# Substitutions in a nanobody against LolB

The target is the outer-membrane lipoprotein LolB from a Betaproteobacteria bacterium: MMRRMKQAWMRVALAVSLLTTGCVSPRVQEAGTLQGRLALKVAATAALPERQLSALFALGGNASQGFLELSTPLGLTLATAKWQPGRVELRTPQESMVLDDLNALAQRTLGEPMPLGAVFAWLRGRAWDQAPYEVTEGNAREPLTFEQLGWKVDLRRFAQGVLTAQRPGEPAVTLQARWDRHP

The starting nanobody, numbered sequentially along its chain: EVQLLESGGGLVQPGGSLRLSCAASGRTSGLFLMGWFRQAPGKGREFVATILVRLGTPYYGDSVKGRFTISRDNSKNTAYLQMNSLRAEDTAVYYCAASNTLSGTLFTPDQYTYWGQGTQVTVSS

Backbone model:
């Protein structure tokens, strides 16, 4: 089986400007890379307390081939994920590993079931084309809110760089993304 | 509920080594962080080290970087703190801490939901 791999290996090197040569600049973000803040909140239940994740993200490519870099709010790198047909690669400062699919990535990173393929489409301002969805506000060409895969997705503030998605139930899950510049 | 049980504290001479263990039990599947803080008498809890539970990425306080190593055995839900080149200033009660939250700075006690009872480390000749 021939592997057609386009690995966008992104390394972030801390560059220190010194009086001497030898400084290494961070890799410049490619055109079309979305950068912003990501917040995930898993509501408390009777059995489990609330869980929260806040991270900086850089997202490139599309649901078929792309990358995601996560960092703490202070800029410490947490992980880089790269995916292509038939291959998902997860890299941390300590190790790298190959995962079976995006579901395995969600379980390894978040510990919560997440439709990551759909989330990547939502972060680009659209419903995911691999699953049915129902528009709840707007129309099929310009959905403002819709339901997909059990999530309520809100694009009403997408032009202002905000995405909100909510999965009702127990536990309820809220995903919010914010970025400074909309492409 | 998550319970944390520390072990491995004791008396050691300057320059010596100790290894602390923290076993987590209960509902550990929701944890994002396991780590260590320390408290000397009359002081607040100081960040020592933490590790991302699922990703394995370690972070260290400036005063211990290069001397201490945090690691985790996922099959046992146990975090370890290898403490080398110990100094008198490392004398403290060491607390294991864990969190369901990955937000803020990682470095302050208020980011951590669960705490152990603590284990004494004394560095003295």
């Amino acid at each position: 089986m021939m592997r057609r791999m386009k690995q966008a290996w992104m390394r972030v090197a801390l560059a220190v400007s010194l009086l001497t040569t030898g400084c290494v600049s961070p890799r410049v973000q490619e055109a079309g890379t979305l950068q912003g803040r990501l917040a995930l909140k898993v509501a408390a239940t009777a059995a489990l307390p609330e869980r929260q994740l806040s991270a900086l993200f850089a997202l490139g490519g599309n649901a078929s081939q792309g990358f995601l870099e996560l960092s703490t709010p202070l800029g410490l790198t947490l992980a880089t994920a790269k995916w292509q047909p038939g291959r998902v690669e997860l890299r941390t400062p300590q190790e790298s590993m190959v995962l079976d699919d995006l579901n395995a990535l969600a379980q390894r990173t978040l510990g919560e079931p997440m439709p990551l393929g759909a989330v990547f489409a939502w972060l680009r301002g659209r419903a995911w084309d691999q699953a049915p969805y129902e528009v709840t506000e707007g129309n099929a060409r310009e959905p403002l809110t819709f339901e997909q895969l059990g999530w309520k997705v809100d694009l009403r503030r997408f032009a202002q760089g905000v995405l909100t998605a909510q999965r009702p139930g127990e536990p309820a899950v809220t995903l919010q993304a914010r970025w400074d510049r909309h492409p | 509920e998550v319970q944390l049980l520390e072990s491995g504290g004791g008396l050691v001479q300057p320059g010596g080594s100790l290894r602390l263990s923290c076993a987590a039990s209960g509902r550990t599947s929701g944890l994002f962080l396991m780590g260590w803080f320390r408290q000397a008498p009359g002081k607040g809890r100081e960040f020592v080290a933490t590790i991302l539970v699922r990703l394995g990425t370690p972070y260290y306080g400036d005063s211990v970087k290069g001397r201490f190593t945090i690691s985790r055995d996922n099959s046992k839900n146990t975090a370890y703190l290898q403490m080398n080149s110990l100094r008198a200033e490392d004398t403290a009660v060491y607390y294991c801490a864990a969190s369901n939250t990955l937000s803020g700075t990682l470095f302050t006690p208020d980011q951590y939901t669960y705490w152990g009872q603590g284990t004494q480390v004394t560095v003295s000749s």

All structures and outcomes here are computed predictions, and no binding has been measured.

1. Is the L55D variant predicted to bind worse than the starting design? Yes, worse. Binder L55, in CDR2, rests against target T92, but with aspartate the complex cannot be modelled reliably. A charge is probably costly where leucine offered a nonpolar surface. L55 stays.

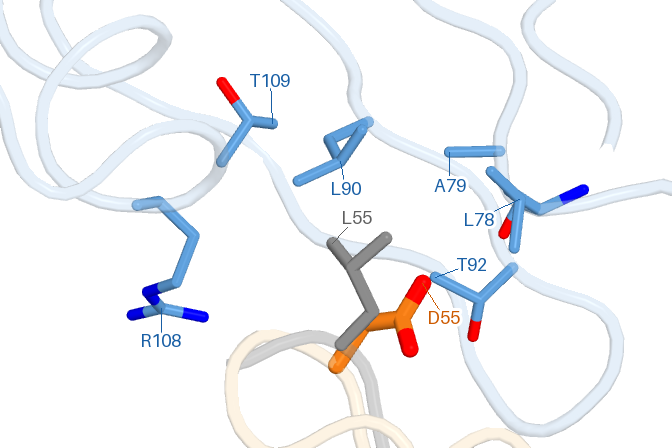
L55D laid onto the earlier pose near target L78, T92 and T109, with the old side chain gray, the new one orange and target residues blue. Each close-up shows one of several predicted models, with close polar atoms joined by dashes; the text follows the consensus of the predictions, so the two can differ.

2. Is F32Y expected to bind better, worse or the same? Better. In CDR1, phenylalanine lies against target R51. Tyrosine adds a hydrogen bond to that residue and also reaches target Q52 and L53, which apparently outweighs binder L55 losing touch with target T92. This variant becomes the running best.

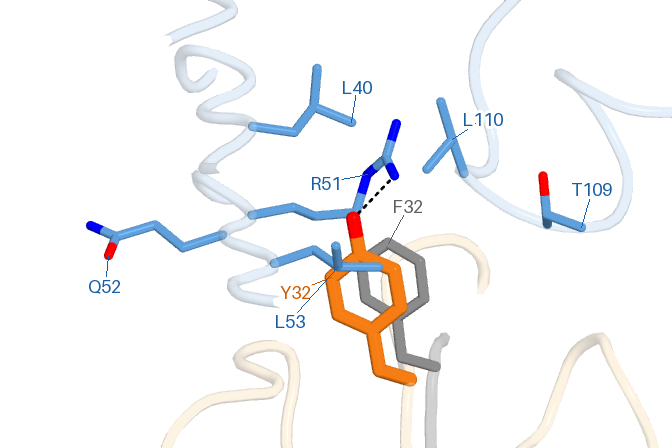
F32Y beside target R51, Q52 and L53.

3. For predicted binding, is L55Y/Y59F an improvement or a regression on the running best? A regression. Binder L55 now sits against target L78, R108 and T109, while binder Y59 touches target L76 and hydrogen-bonds to the T77 backbone. The variant has no dependable pose. Extra bulk at 55 or the missing hydroxyl at 59 could be responsible, and both substitutions are dropped.

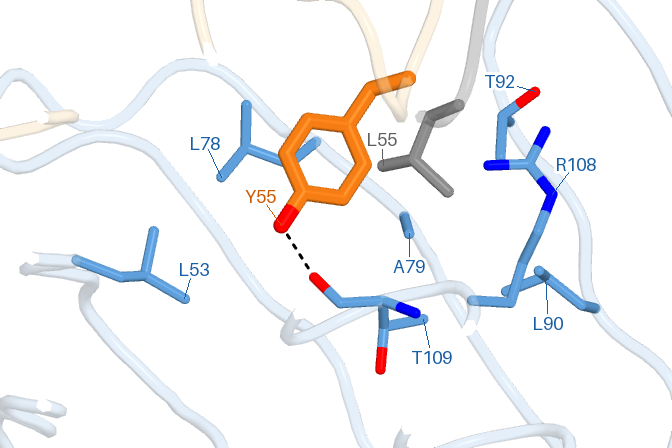
L55Y among target L78, R108 and T109.

4. Is the computed effect of R54F on affinity positive, negative or null? Positive. The CDR2 arginine lies close to another positive charge, target R51. Phenylalanine preserves the backbone hydrogen bond to target R108 and the contact with target G111, so relief of repulsion is the likely benefit. R54F is carried forward.

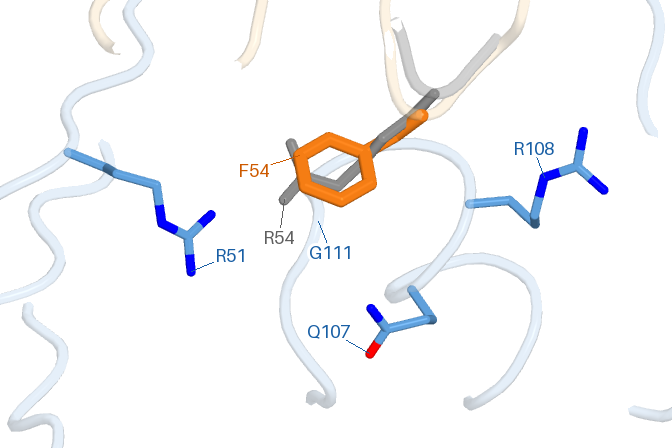
R54F with target R51, R108 and G111.

5. Does L102Q improve predicted binding? No, it makes it far worse. Binder L102, in CDR3, pairs its backbone with target strand residues Q52 and S54 and lays its side chain on L53. Glutamine leaves the placement of the nanobody uncertain, suggesting that this pairing needs hydrophobic support. The leucine is retained.

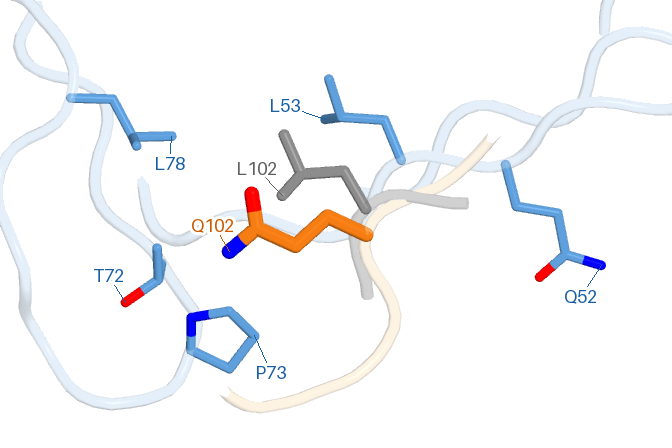
L102Q superimposed on the earlier pose, near target Q52, L53 and L78.

6. Is the T105S variant expected to bind worse? No, better. The CDR3 threonine leans on target L74, which serine, a methyl group smaller, only grazes. The contacts do not explain the gain. T105S joins the running best.

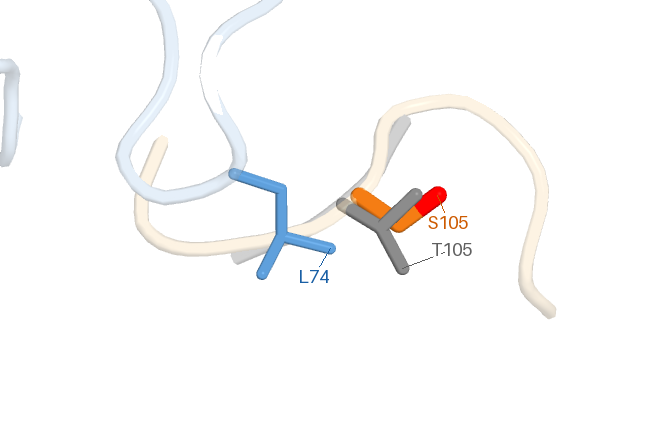
T105S next to target L74.

7. Does the prediction class T57V as better, worse or a tie? Worse. In CDR2, threonine touches target P93, and valine touches both T92 and P93. Binder L52 gains contact with target L78 and binder Y59 bonds to the target T77 backbone, but binder L106 loses target L76. That loss or the missing hydroxyl may matter, though neither is a clear cause. T57 remains.

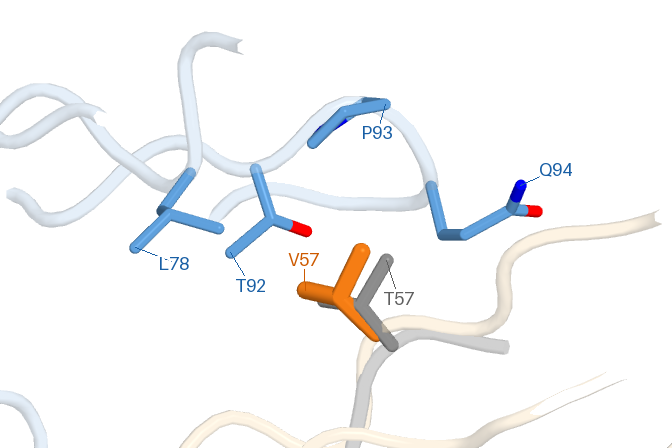
T57V near target T92 and P93.

8. Is L55A a predicted improvement or regression in binding? A large regression. Binder L55 nestles among target L78, A79, R108 and T109, and alanine yields no trustworthy pose. Together with the aspartate result, this suggests that the site needs a nonpolar side chain large enough to fill it. L55A is discarded.

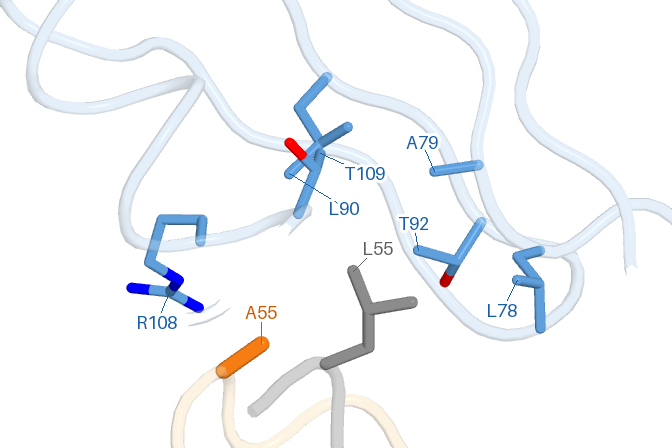
L55A with target L78, A79, R108 and T109.

9. Is the modelled effect of R27Y/Y32W on affinity positive, negative or null? Strongly negative. At binder position 27, in CDR1, tyrosine still covers target A47, L48 and P49 but loses arginine's hydrogen bond to the T45 backbone. At 32, tryptophan adds contact with target L40 and L110 and bonds to the Q52 backbone, but gives up tyrosine's bonds to R51 and the L110 backbone. Broader contact seems not to replace these bonds, although the two substitutions cannot be judged separately. Neither is kept.

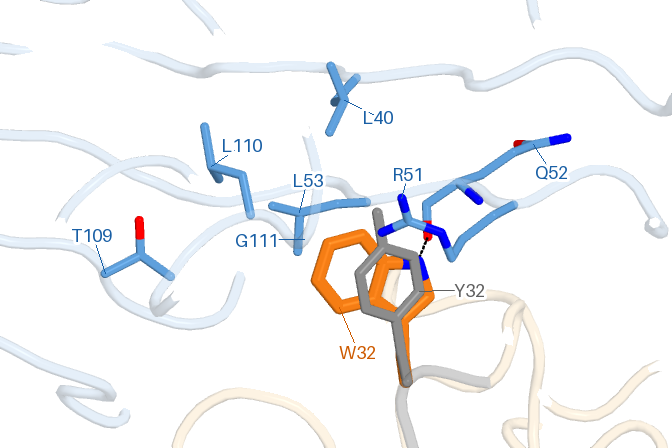
Y32W among target L40, R51, Q52 and L110.

10. Does Y32F improve computed binding? No, it makes it far worse. The binder's ring still lies on target R51, Q52 and L53, but the hydrogen bonds to R51 and the L110 backbone disappear. Since only the hydroxyl is removed, this reversal of trial 2 points to those bonds as tyrosine's advantage. Y32 stays.

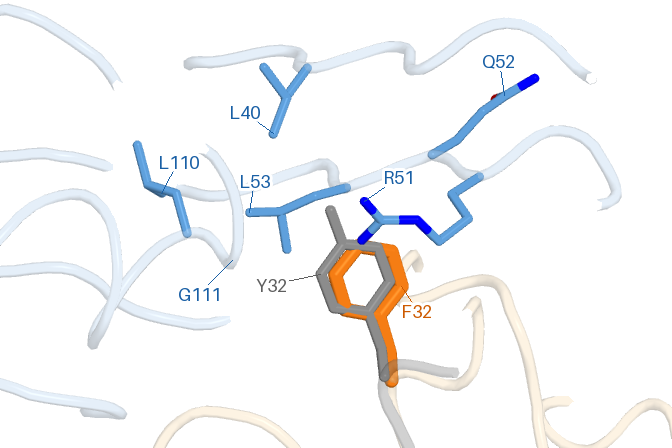
Y32F beside target R51, L53 and L110.

11. Is the S29G/S103D variant predicted to bind worse? No, better. Before and after, binder position 29 in CDR1 just brushes target L48, and position 103 in CDR3 hardly meets target S54 and P73. These contacts offer no explanation, and neither substitution can be credited alone. Both enter the running best.

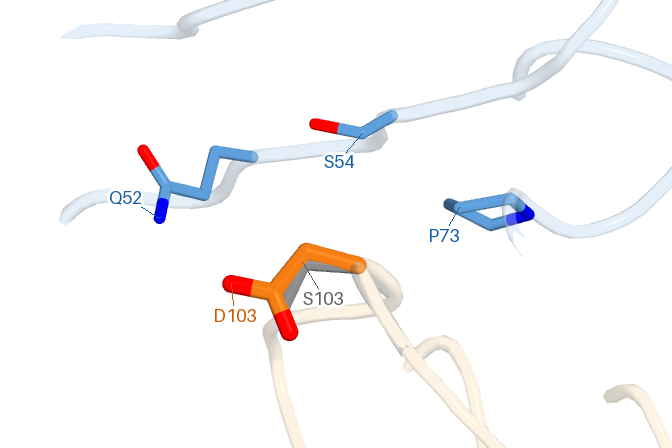
S103D near target Q52, S54 and P73.

12. Should T101I be expected to bind better, worse or equally? Better. The CDR3 threonine scarcely reaches target Q52, whereas isoleucine settles against it. A larger nonpolar side chain plausibly covers the methylene groups of glutamine, and its branched shape suits backbone pairing along a strand. T101I is adopted.

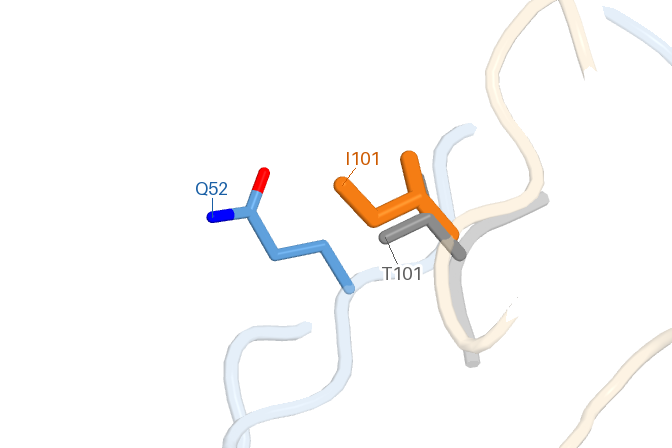
T101I alongside target Q52.

13. In modelled binding, is N100E an improvement or a regression? A large regression. Binder N100, in CDR3, hydrogen-bonds to the backbone of target E50. Glutamate keeps the backbone pairing with target Q52 and touches R51, but the E50 bond is lost, as is the bond from binder R27 to target T45. A charged carboxylate cannot donate a hydrogen bond as asparagine's amide can, which may be the reason. N100 is retained.

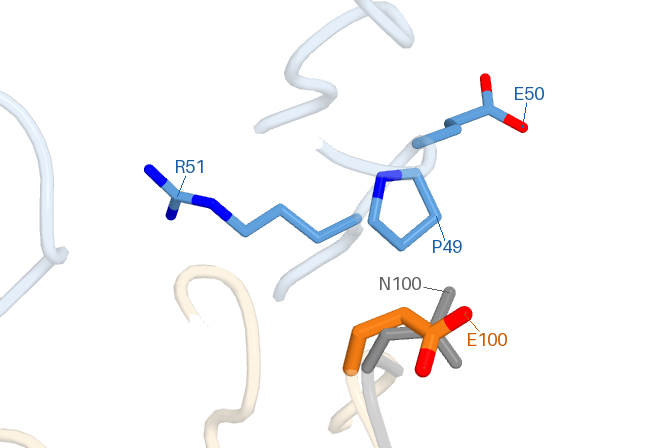
N100E with target P49, E50 and R51.

14. Is the predicted effect of F54N/L106H on affinity positive, negative or null? Strongly negative. Binder position 54 trades its contact with target G111 for a backbone hydrogen bond to R108. In CDR3, histidine at 106 keeps target T72 but loses L76. Both substitutions exchange nonpolar contact for polarity, so either could account for the decline. Both are dropped.

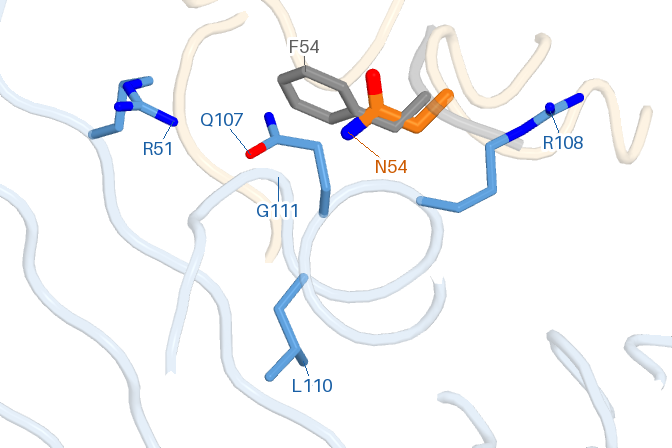
F54N near target R51, R108 and G111.

15. Is G104L expected to improve binding? No, it makes it far worse. Glycine and leucine alike only skim target T72 and P73, so the contacts give no reason. CDR3 may need a backbone shape here that glycine adopts more easily. G104 remains.

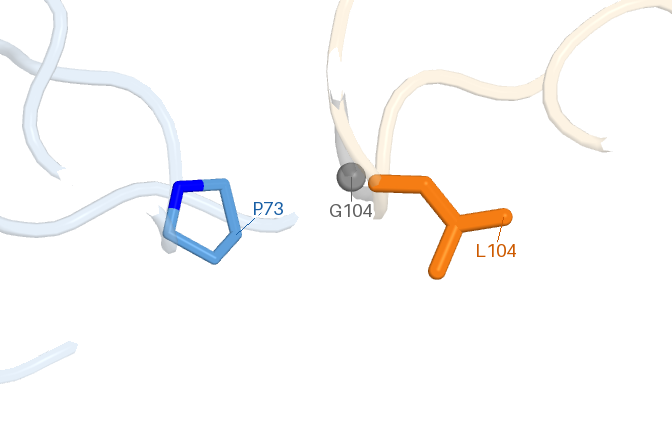
G104L beside target P73.

16. Is the F107L variant predicted to bind worse? Yes, far worse. The CDR3 phenylalanine rests on target L76, while leucine makes no lasting contact with the target, presumably for lack of reach. New contacts from CDR2 to target T77, L78 and R108 do not compensate. F107 stays.

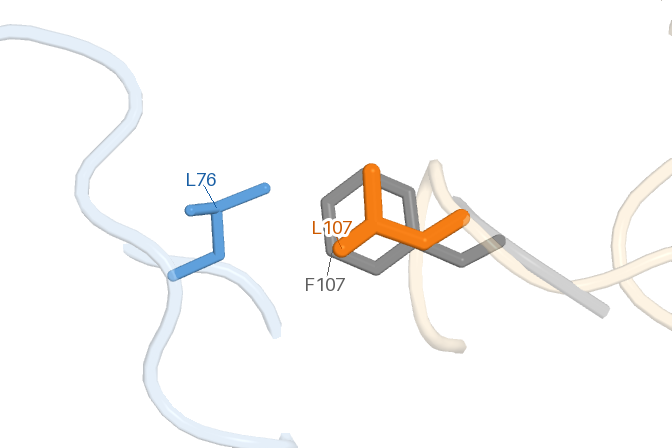
F107L next to target L76.

The best design overall comes from trial 12 and carries S29G/F32Y/R54F/T101I/S103D/T105S. Its interface is modelled with confidence, and it is predicted to bind far better than the starting nanobody.

Its sequence is: EVQLLESGGGLVQPGGSLRLSCAASGRTGGLYLMGWFRQAPGKGREFVATILVFLGTPYYGDSVKGRFTISRDNSKNTAYLQMNSLRAEDTAVYYCAASNILDGSLFTPDQYTYWGQGTQVTVSS

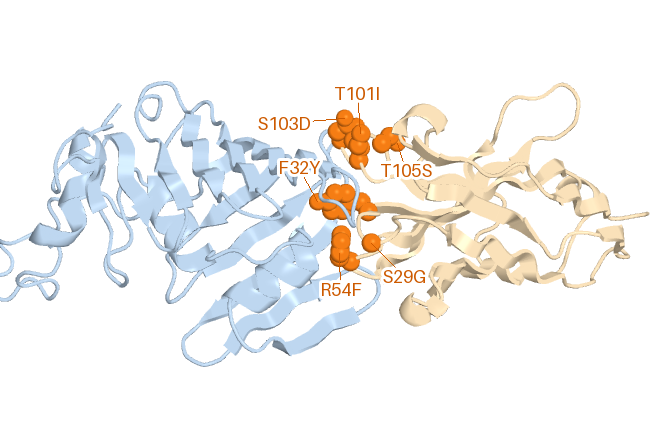
The final complex, with the target pale blue, the binder pale orange and side chains that differ from the start as orange spheres.

The predictions favor a binder whose CDR3 pairs with the target strand at Q52 and S54. Along that stretch, they favor asparagine at binder position 100 bonding to the target E50 backbone, isoleucine at 101 against target Q52, and leucine at 102 on target L53. Tyrosine at binder position 32 supplies both a ring and hydrogen bonds to target R51 and the L110 backbone.

Nonpolar side chains carry much of the rest: binder L55 against target L78, A79, T92 and T109, binder F54 on target G111, and binder Y59, L106 and F107 around target L76. Binder R27 holds the target loop from T45 to P49, though it, Y59 and L106 are never varied alone. Small residues are favored at binder positions 104 and 105, and threonine over valine at 57.

The predictions argue against a positive charge at binder position 54, an acid at 55 or 100, a polar replacement at 102, smaller side chains at 55 or 107, and loss of the hydroxyl at 32.